The target is a domain of a bacterial Fic family protein. Its binding site is a largely helical, hydrophobic surface with basic residues at the margins.

Target sequence: MTNHVEAFDHNGKSLGVIFETASPFDTPKDMAALLTWTRMQLKEKELHPLLTISVFIVHFLAIHPFQDGNGRLSRVLTNLLLLKTGYLYVPYSSLESVIEKNKDNYYLALRRTQSSFKFEHPDYTPWLTFFLKTLDAQKEMLARKIERENVFTKLPRLSRQVIKSN

Starting design, an 80-residue minibinder: MKINPFSPESAEIIPNGNDEELDKFFKEVAEELLEKYEKGEKLSRETLDDAKALGLLAIILGFPEPGQKILEIVKKLEKQ

Here is the predicted structure of the unmutated complex.
């Protein structure tokens, strides 16, 4: 029975098999464990949601469950998880763009954390630090865009020129 | 604090109950994807990746049945 994975509800009752013989993942057991852990953390909120999302993403990329597109998929999923957990600014800014501008630091942070998975106490600090800095840059970029647009669209043309010169 | 999804403590994670609106939403996504597959509709890589993300999100949020269905249909769409 190595070709399926079973899910359980909060009462321990089986919800049935989530993955059959033709699992959509290359590594179905590792993905099932990660997905289950992530669900529990987001429901119980023992960890801050940003920490939970950060840990999910670094493990998702290490597991590499699909043949192609895991990097882009992880960034789309990051945006969806951020939105679902209350970070409503996400649809209005580009996480992809921030990561592209910091590509060397992105891969370095991933590698440093992922290479620690072989140890008894993995070190999530390099990845978490990069992840939080990236989200802060994403939020700040959106905030500046909103401020500039509000200033230009709500003020008379002459007042816009004065404010713009500051 | 130890943050490791693969630790023995993490193996006992049990999902909590479902939100009926989210369950309906994910089922509708699966139905829309199935209709596109049955029509032979060609989807971009970007759309297929977005659908995969929704499938994973559904499983994470406690809707494994529609989430798995989304992922299975996307795999079929990729092959046509």
């Amino acid at each position: 029975m190595t070709n399926h994975v079973e899910a359980f509800d909060h009462n321990g009752k089986s919800l049935g098999v989530i993955f059959e013989t033709a699992s959509p993942f290359d590594t179905p057991k590792d993905m099932a464990a990660l997905l289950t852990w992530t669900r529990m953390q987001l429901k119980e909120k023992e960890l801050h949601p940003l920490l939970t999302i950060s840990v999910f993403i670094v493990h998702f990329l290490a597991i590499h469950p699909f043949q192609d597109g895991n990097g882009r998929l992880s960034r789309v999923l990051t945006n969806l998880l951020l939105l679902k957990t209350g970070y409503l600014y996400v649809p209005y800014s580009s996480l992809e763009s921030v990561i592209e501008k910091n590509k060397d630091n992105y891969y370095l942070a991933l590698r440093r954390t992922q290479s620690s998975f072989k140890f008894e106490h993995p070190d999530y600090t390099p990845w978490l630090t990069f992840f939080l800095k990236t989200l802060d840059a994403q939020k700040e970029m959106l905030a500046r865009k909103i401020e500039r647009e509000n200033v230009f669209t709500k003020l008379p043309r002459l007042s816009r020129q004065v404010i713009k010169s500051n | 604090m130890k943050i490791n999804p693969f630790s023995p403590e993490s193996a006992e994670i049990i999902p909590n109950g479902n939100d009926e609106e989210l369950d309906k939403f994910f089922k509708e996504v699966a139905e829309e994807l199935l209709e596109k597959y049955e029509k032979g509709e060609k989807l971009s890589r970007e759309t297929l990746d977005d659908a995969k993300a929704l499938g994973l999100l559904a499983i994470i949020l406690g809707f494994p049945e529609p989430g798995q269905k989304i992922l299975e249909i996307v795999k079929k769409l990729e092959k046509q």

Initially, the binder's third helix lays Ala53, Leu56, Leu57, Ile59 and Ile60 against this surface, while its Asp49 and Asp50 form salt bridges with target Arg72. All structures and changes in binding described here come from computation, and none has been measured. Each round edits the current lead, beginning with the starting design.

## Round 1: L61D and Q68K

Per the model, binding after L61D and Q68K moves sharply downward. In the current lead, binder Leu61 rests against target Lys84, and binder Gln68 hydrogen-bonds to the backbone of target Ile18. The variant cannot be placed reliably. Losing either the nonpolar contact or the hydrogen bond could be responsible, and both edits are discarded.

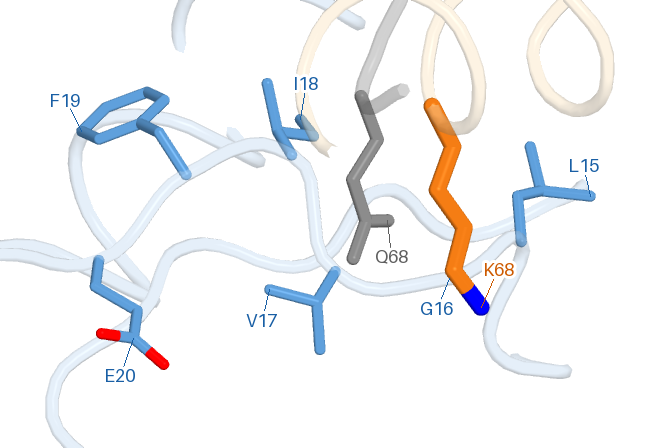
Q68K near target Leu15 through Glu20, with the old side chain in gray, the new one in orange and target residues in blue. Dashes in these pictures mark polar contacts in a single prediction; the discussion ignores those that don't recur across predictions.

## Round 2: L56R

As a result of L56R, much of the predicted affinity is lost. Binder Leu56 sits among target Phe25, Leu35, Phe60, Phe66 and Leu77, whereas the arginine variant finds no dependable binding mode. Burying a charge among these nonpolar side chains is probably too costly, and leucine stays.

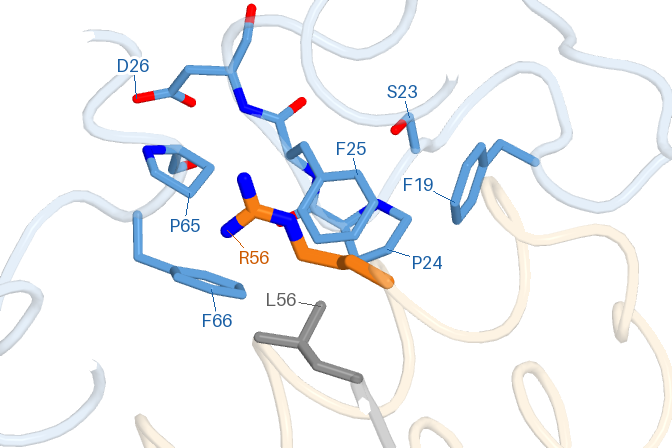
L56R, overlaid on the earlier design's pose, with target residues including Phe25, Pro65 and Phe66.

## Round 3: I60P

With I60P, the binder is expected to bind far less avidly. Its Ile60 fills a hydrophobic patch formed by target Leu35, Thr38, Phe56 and Leu81. Proline offers less side chain and lacks the amide hydrogen that a helix uses, which may explain why no credible complex emerges. The edit is rejected.

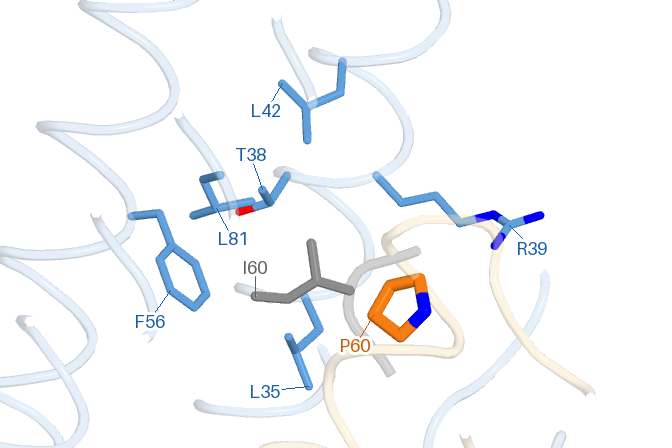
I60P beside target Leu35, Thr38, Arg39, Leu42, Phe56 and Leu81.

## Round 4: M1S and V74A

Once M1S and V74A are introduced, the modelled interaction strengthens. Neither binder position, in the N-terminal loop or the fourth helix, holds a steady target contact before or after. The binder does shift, however, so that its Asn16 hydrogen-bonds to target Lys84 and its Ala53 reaches target Leu73. The benefit appears indirect and cannot be assigned to either edit alone. This variant becomes the current lead.

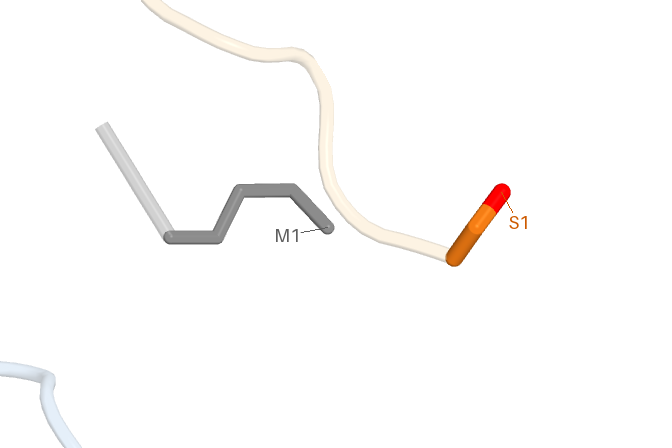
M1S, with the old binder overlaid on the new pose and no target residue close enough to draw.

## Round 5: R45M

Per the model, R45M probably lowers affinity. Binder Arg45, in the third helix, only grazes target Asp68, while methionine makes no lasting contact and the pose moves. A weak electrostatic attraction may be lost, but so marginal a contact explains little. Arginine is retained.

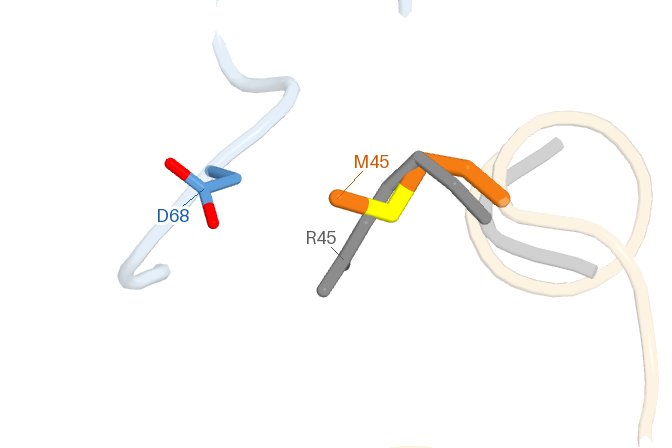
R45M and target Asp68.

## Round 6: L61V and L71Q

Predicted binding after L61V and L71Q falls steeply. Binder Val61 still meets target Lys84, and binder Gln71 skims target Phe66 as leucine does. The binder repositions, gaining a salt bridge from its Arg45 to target Asp68 but losing the hydrogen bond from its Asn16 to target Lys84. These changes do not readily account for so large a drop, and neither edit is kept.

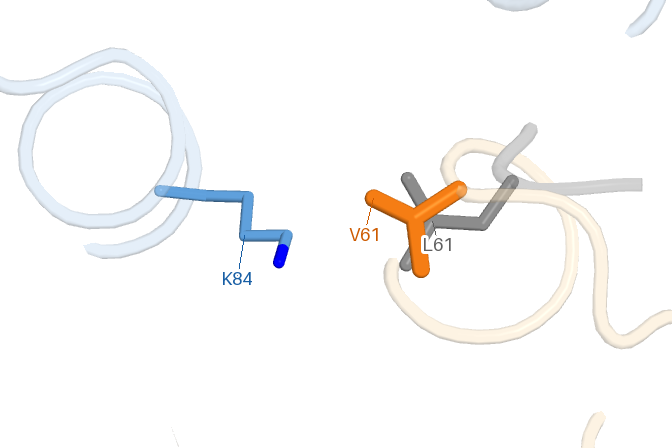
L61V next to target Lys84.

## Round 7: L22Y and I60E

As a result of L22Y and I60E, computed affinity is greatly reduced. Binder Leu22, in the second helix, merely brushes target Lys84, whereas binder Ile60 lies in the hydrophobic patch around target Phe56 and Leu81. No trustworthy placement is found for the variant. A buried carboxylate is the likelier cause, though the tyrosine is not tested separately. Both edits are dropped.

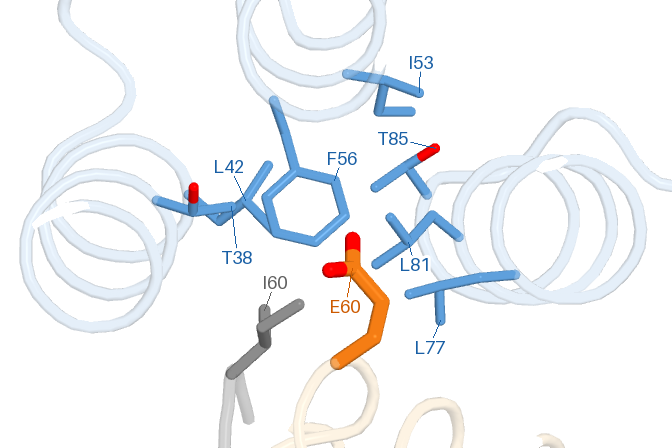
I60E, overlaid on the earlier design's pose, among target residues including Thr38, Phe56, Leu77 and Leu81.

## Round 8: K75P

With K75P, the model suggests the binder may well bind less avidly. Binder Lys75 has no steady target contact in the current lead, and neither does its replacement. Proline may instead disturb the fourth helix, and the edit is not adopted.

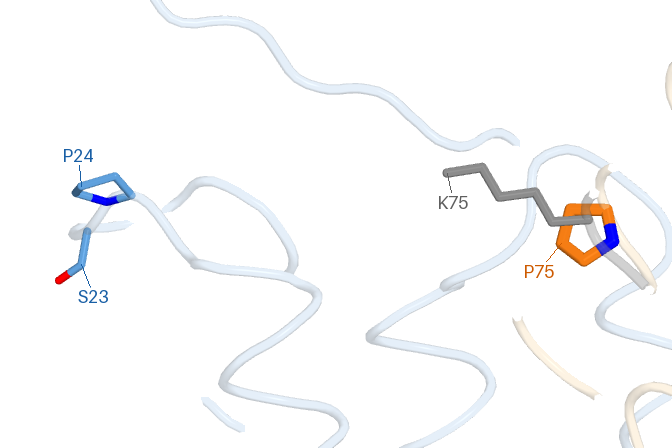
K75P with target Ser23 and Pro24.

## Round 9: D19N

Once D19N is introduced, the predicted interaction weakens. This position in the binder's second helix makes no persistent target contact as either aspartate or asparagine. The pose shifts when the charge is removed, but the contacts offer no explanation for the loss. Aspartate remains.

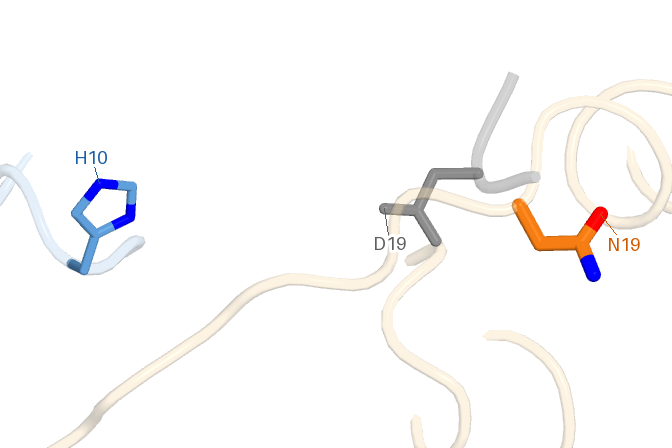
D19N and target His10.

## Round 10: L56M and K75S

Per the model, L56M with K75S probably reduces affinity. Binder Met56 keeps leucine's contacts with target Phe60, Phe66 and Leu77, and reaches Phe25 and Leu73 while leaving Leu35. Binder position 75 stays out of contact. The pose changes, and binder Asn16 loses its hydrogen bond to target Lys84. Flexible methionine may fit the pocket less well, but serine could also contribute. The current lead is unchanged.

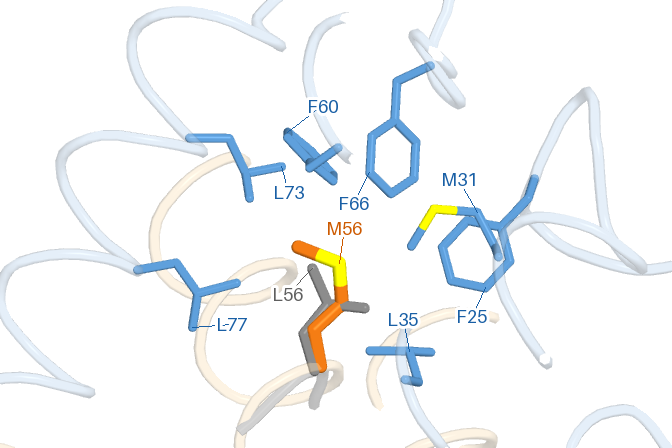
L56M among target Phe25, Met31, Leu35, Phe60, Phe66, Leu73 and Leu77.

## Round 11: P8Y and R45Y

Modelled binding after P8Y and R45Y moves neither up nor down appreciably. In the binder's first helix, Tyr8 lies against target Asn79 and hydrogen-bonds to it, where proline has no steady contact. Binder Tyr45 lightly touches target Arg72 instead of Asp68, and binder Ala11 and Glu12 reach target Leu80 and Pro91, respectively. The added contacts bring no net benefit, perhaps because the edits offset each other, and neither is carried forward.

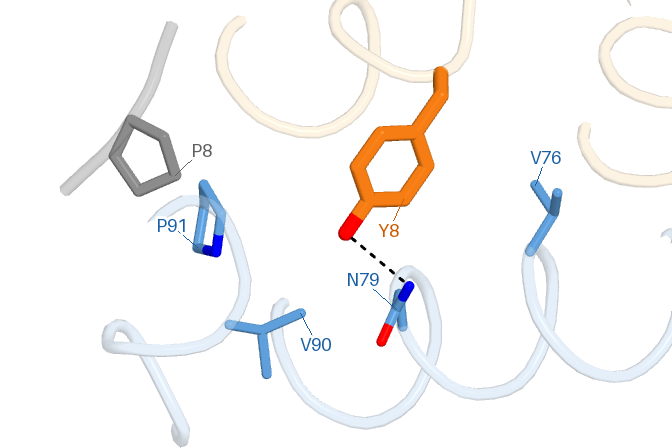
P8Y, with the old binder overlaid on the new pose, near target Val76, Asn79, Val90 and Pro91.

## Round 12: P15A

As a result of P15A, predicted affinity is gained. Binder Pro15, in the first helix, only just reaches target Lys84, whereas alanine settles against target Leu83. As the pose adjusts, binder Pro5 meets target Leu80 and binder Phe6 meets target Val76 and Asn79, although the hydrogen bond from binder Asn16 to target Lys84 disappears. Alanine plausibly regularizes the helix and lets the N-terminal segment cover more nonpolar surface. This variant becomes the current lead.

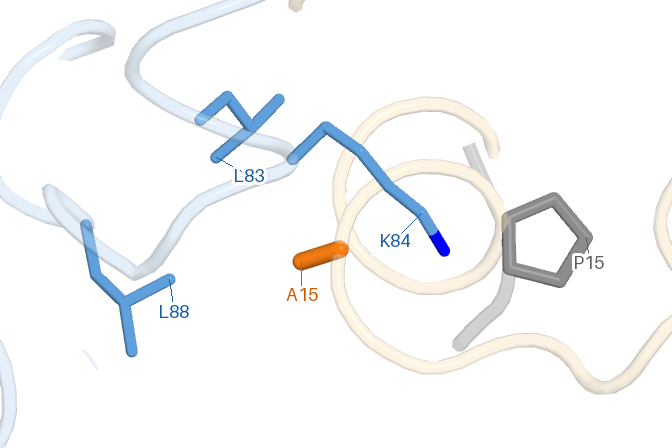
P15A, with the old binder overlaid on the new pose, beside target Leu83, Lys84 and Leu88.

## Round 13: K52I

With K52I, the binder is expected to bind much as before. In its third helix, isoleucine contacts target Phe66 and Leu73 just as lysine does, suggesting that lysine's hydrocarbon stem already suffices. Binder Ala11 gains contact with target Leu83, while binder Leu56 loses contact with target Phe60. Lysine is kept.

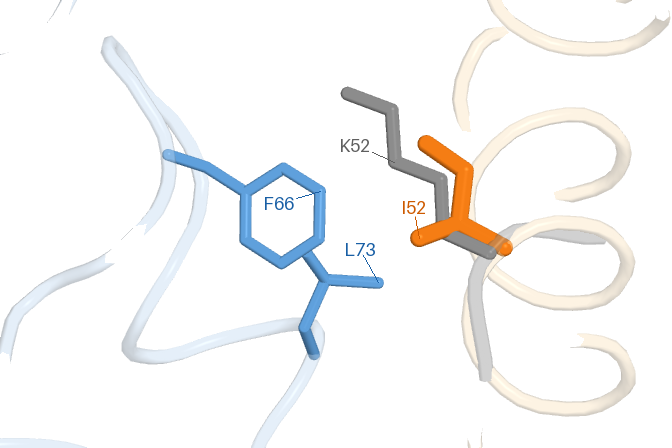
K52I beside target Phe66 and Leu73.

## Round 14: L54I

Once L54I is introduced, the computed interaction persists essentially unaltered. Either side chain at this third-helix position makes only glancing contact with target Leu80, so branching probably matters little. Binder Phe6 reaches target Pro91, while binder Glu78 approaches the like-charged target Asp68. The edit is not taken up.

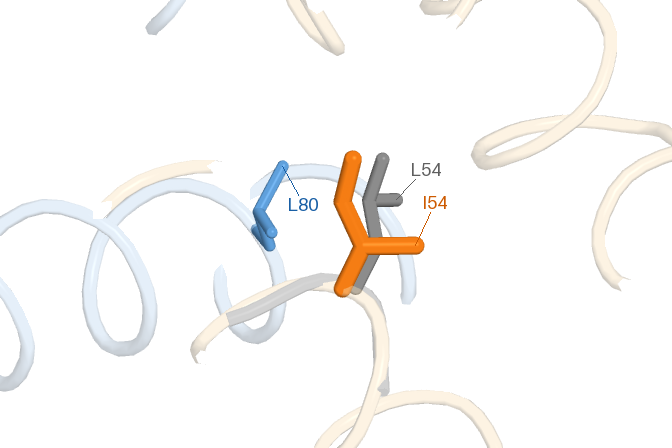
L54I and target Leu80.

## Round 15: K52Q and L61I

Per the model, K52Q with L61I probably does not alter affinity much. Binder Gln52 preserves the contacts with target Phe66 and Leu73. Binder Ile61 stays against target Lys84 and adds a hydrogen bond from its backbone to target Arg39. Binder Phe6 and Leu71 also engage target Pro91 and Phe66, respectively. The pair seems tolerated without being helpful, and the current lead stands.

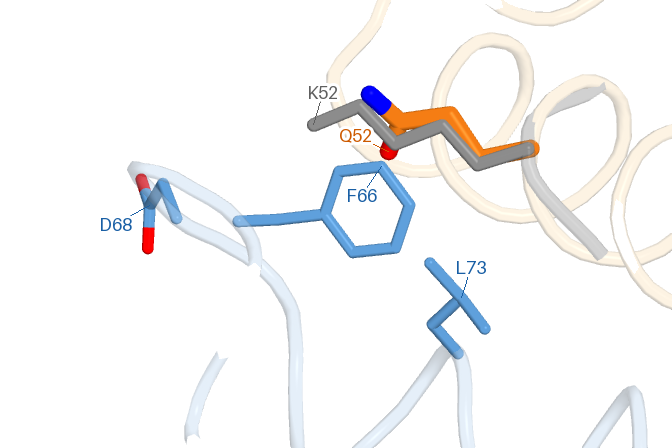
K52Q, with the old binder overlaid on the new pose, near target Phe66, Asp68 and Leu73.

## The final design and what the target favors

The best design is that of round 12, carrying M1S, P15A and V74A. It is predicted to bind far better than the starting design, with a confidently modelled interface.

Final sequence: SKINPFSPESAEIIANGNDEELDKFFKEVAEELLEKYEKGEKLSRETLDDAKALGLLAIILGFPEPGQKILEIAKKLEKQ

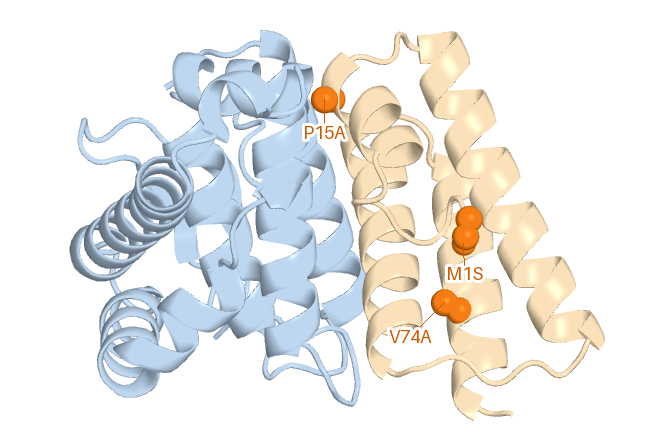
The final complex, with the target in pale blue, the binder in pale orange and side chains that differ from the start as orange spheres.

The predictions favor a hydrophobic face on the binder's third helix. Its center is Leu56, against target Leu35, Phe60, Phe66 and Leu77, and Ile60, against target Leu35, Thr38, Phe56 and Leu81. Small Ala53 and aliphatic Leu57 and Ile59 complete this face. At its edges, binder Asp49 supplies an acidic partner for target Arg72, and binder Leu61 lies along target Lys84. Binder position 52 appears to accept lysine, isoleucine or glutamine, and isoleucine seems tolerated at 54 and 61.

The predictions also favor nonpolar contacts from the binder's N-terminal region, with Pro5 and Phe6 on target Leu80 and Ile14 and Ala15 on target Leu83. Alanine is preferred to proline at binder position 15.

The main things to avoid are charge in the hydrophobic center, at binder position 56 and probably 60, and proline at helical positions 60 and 75. Additional contacts or hydrogen bonds do not by themselves improve predicted binding, and edits at positions without steady target contacts can move it in either direction.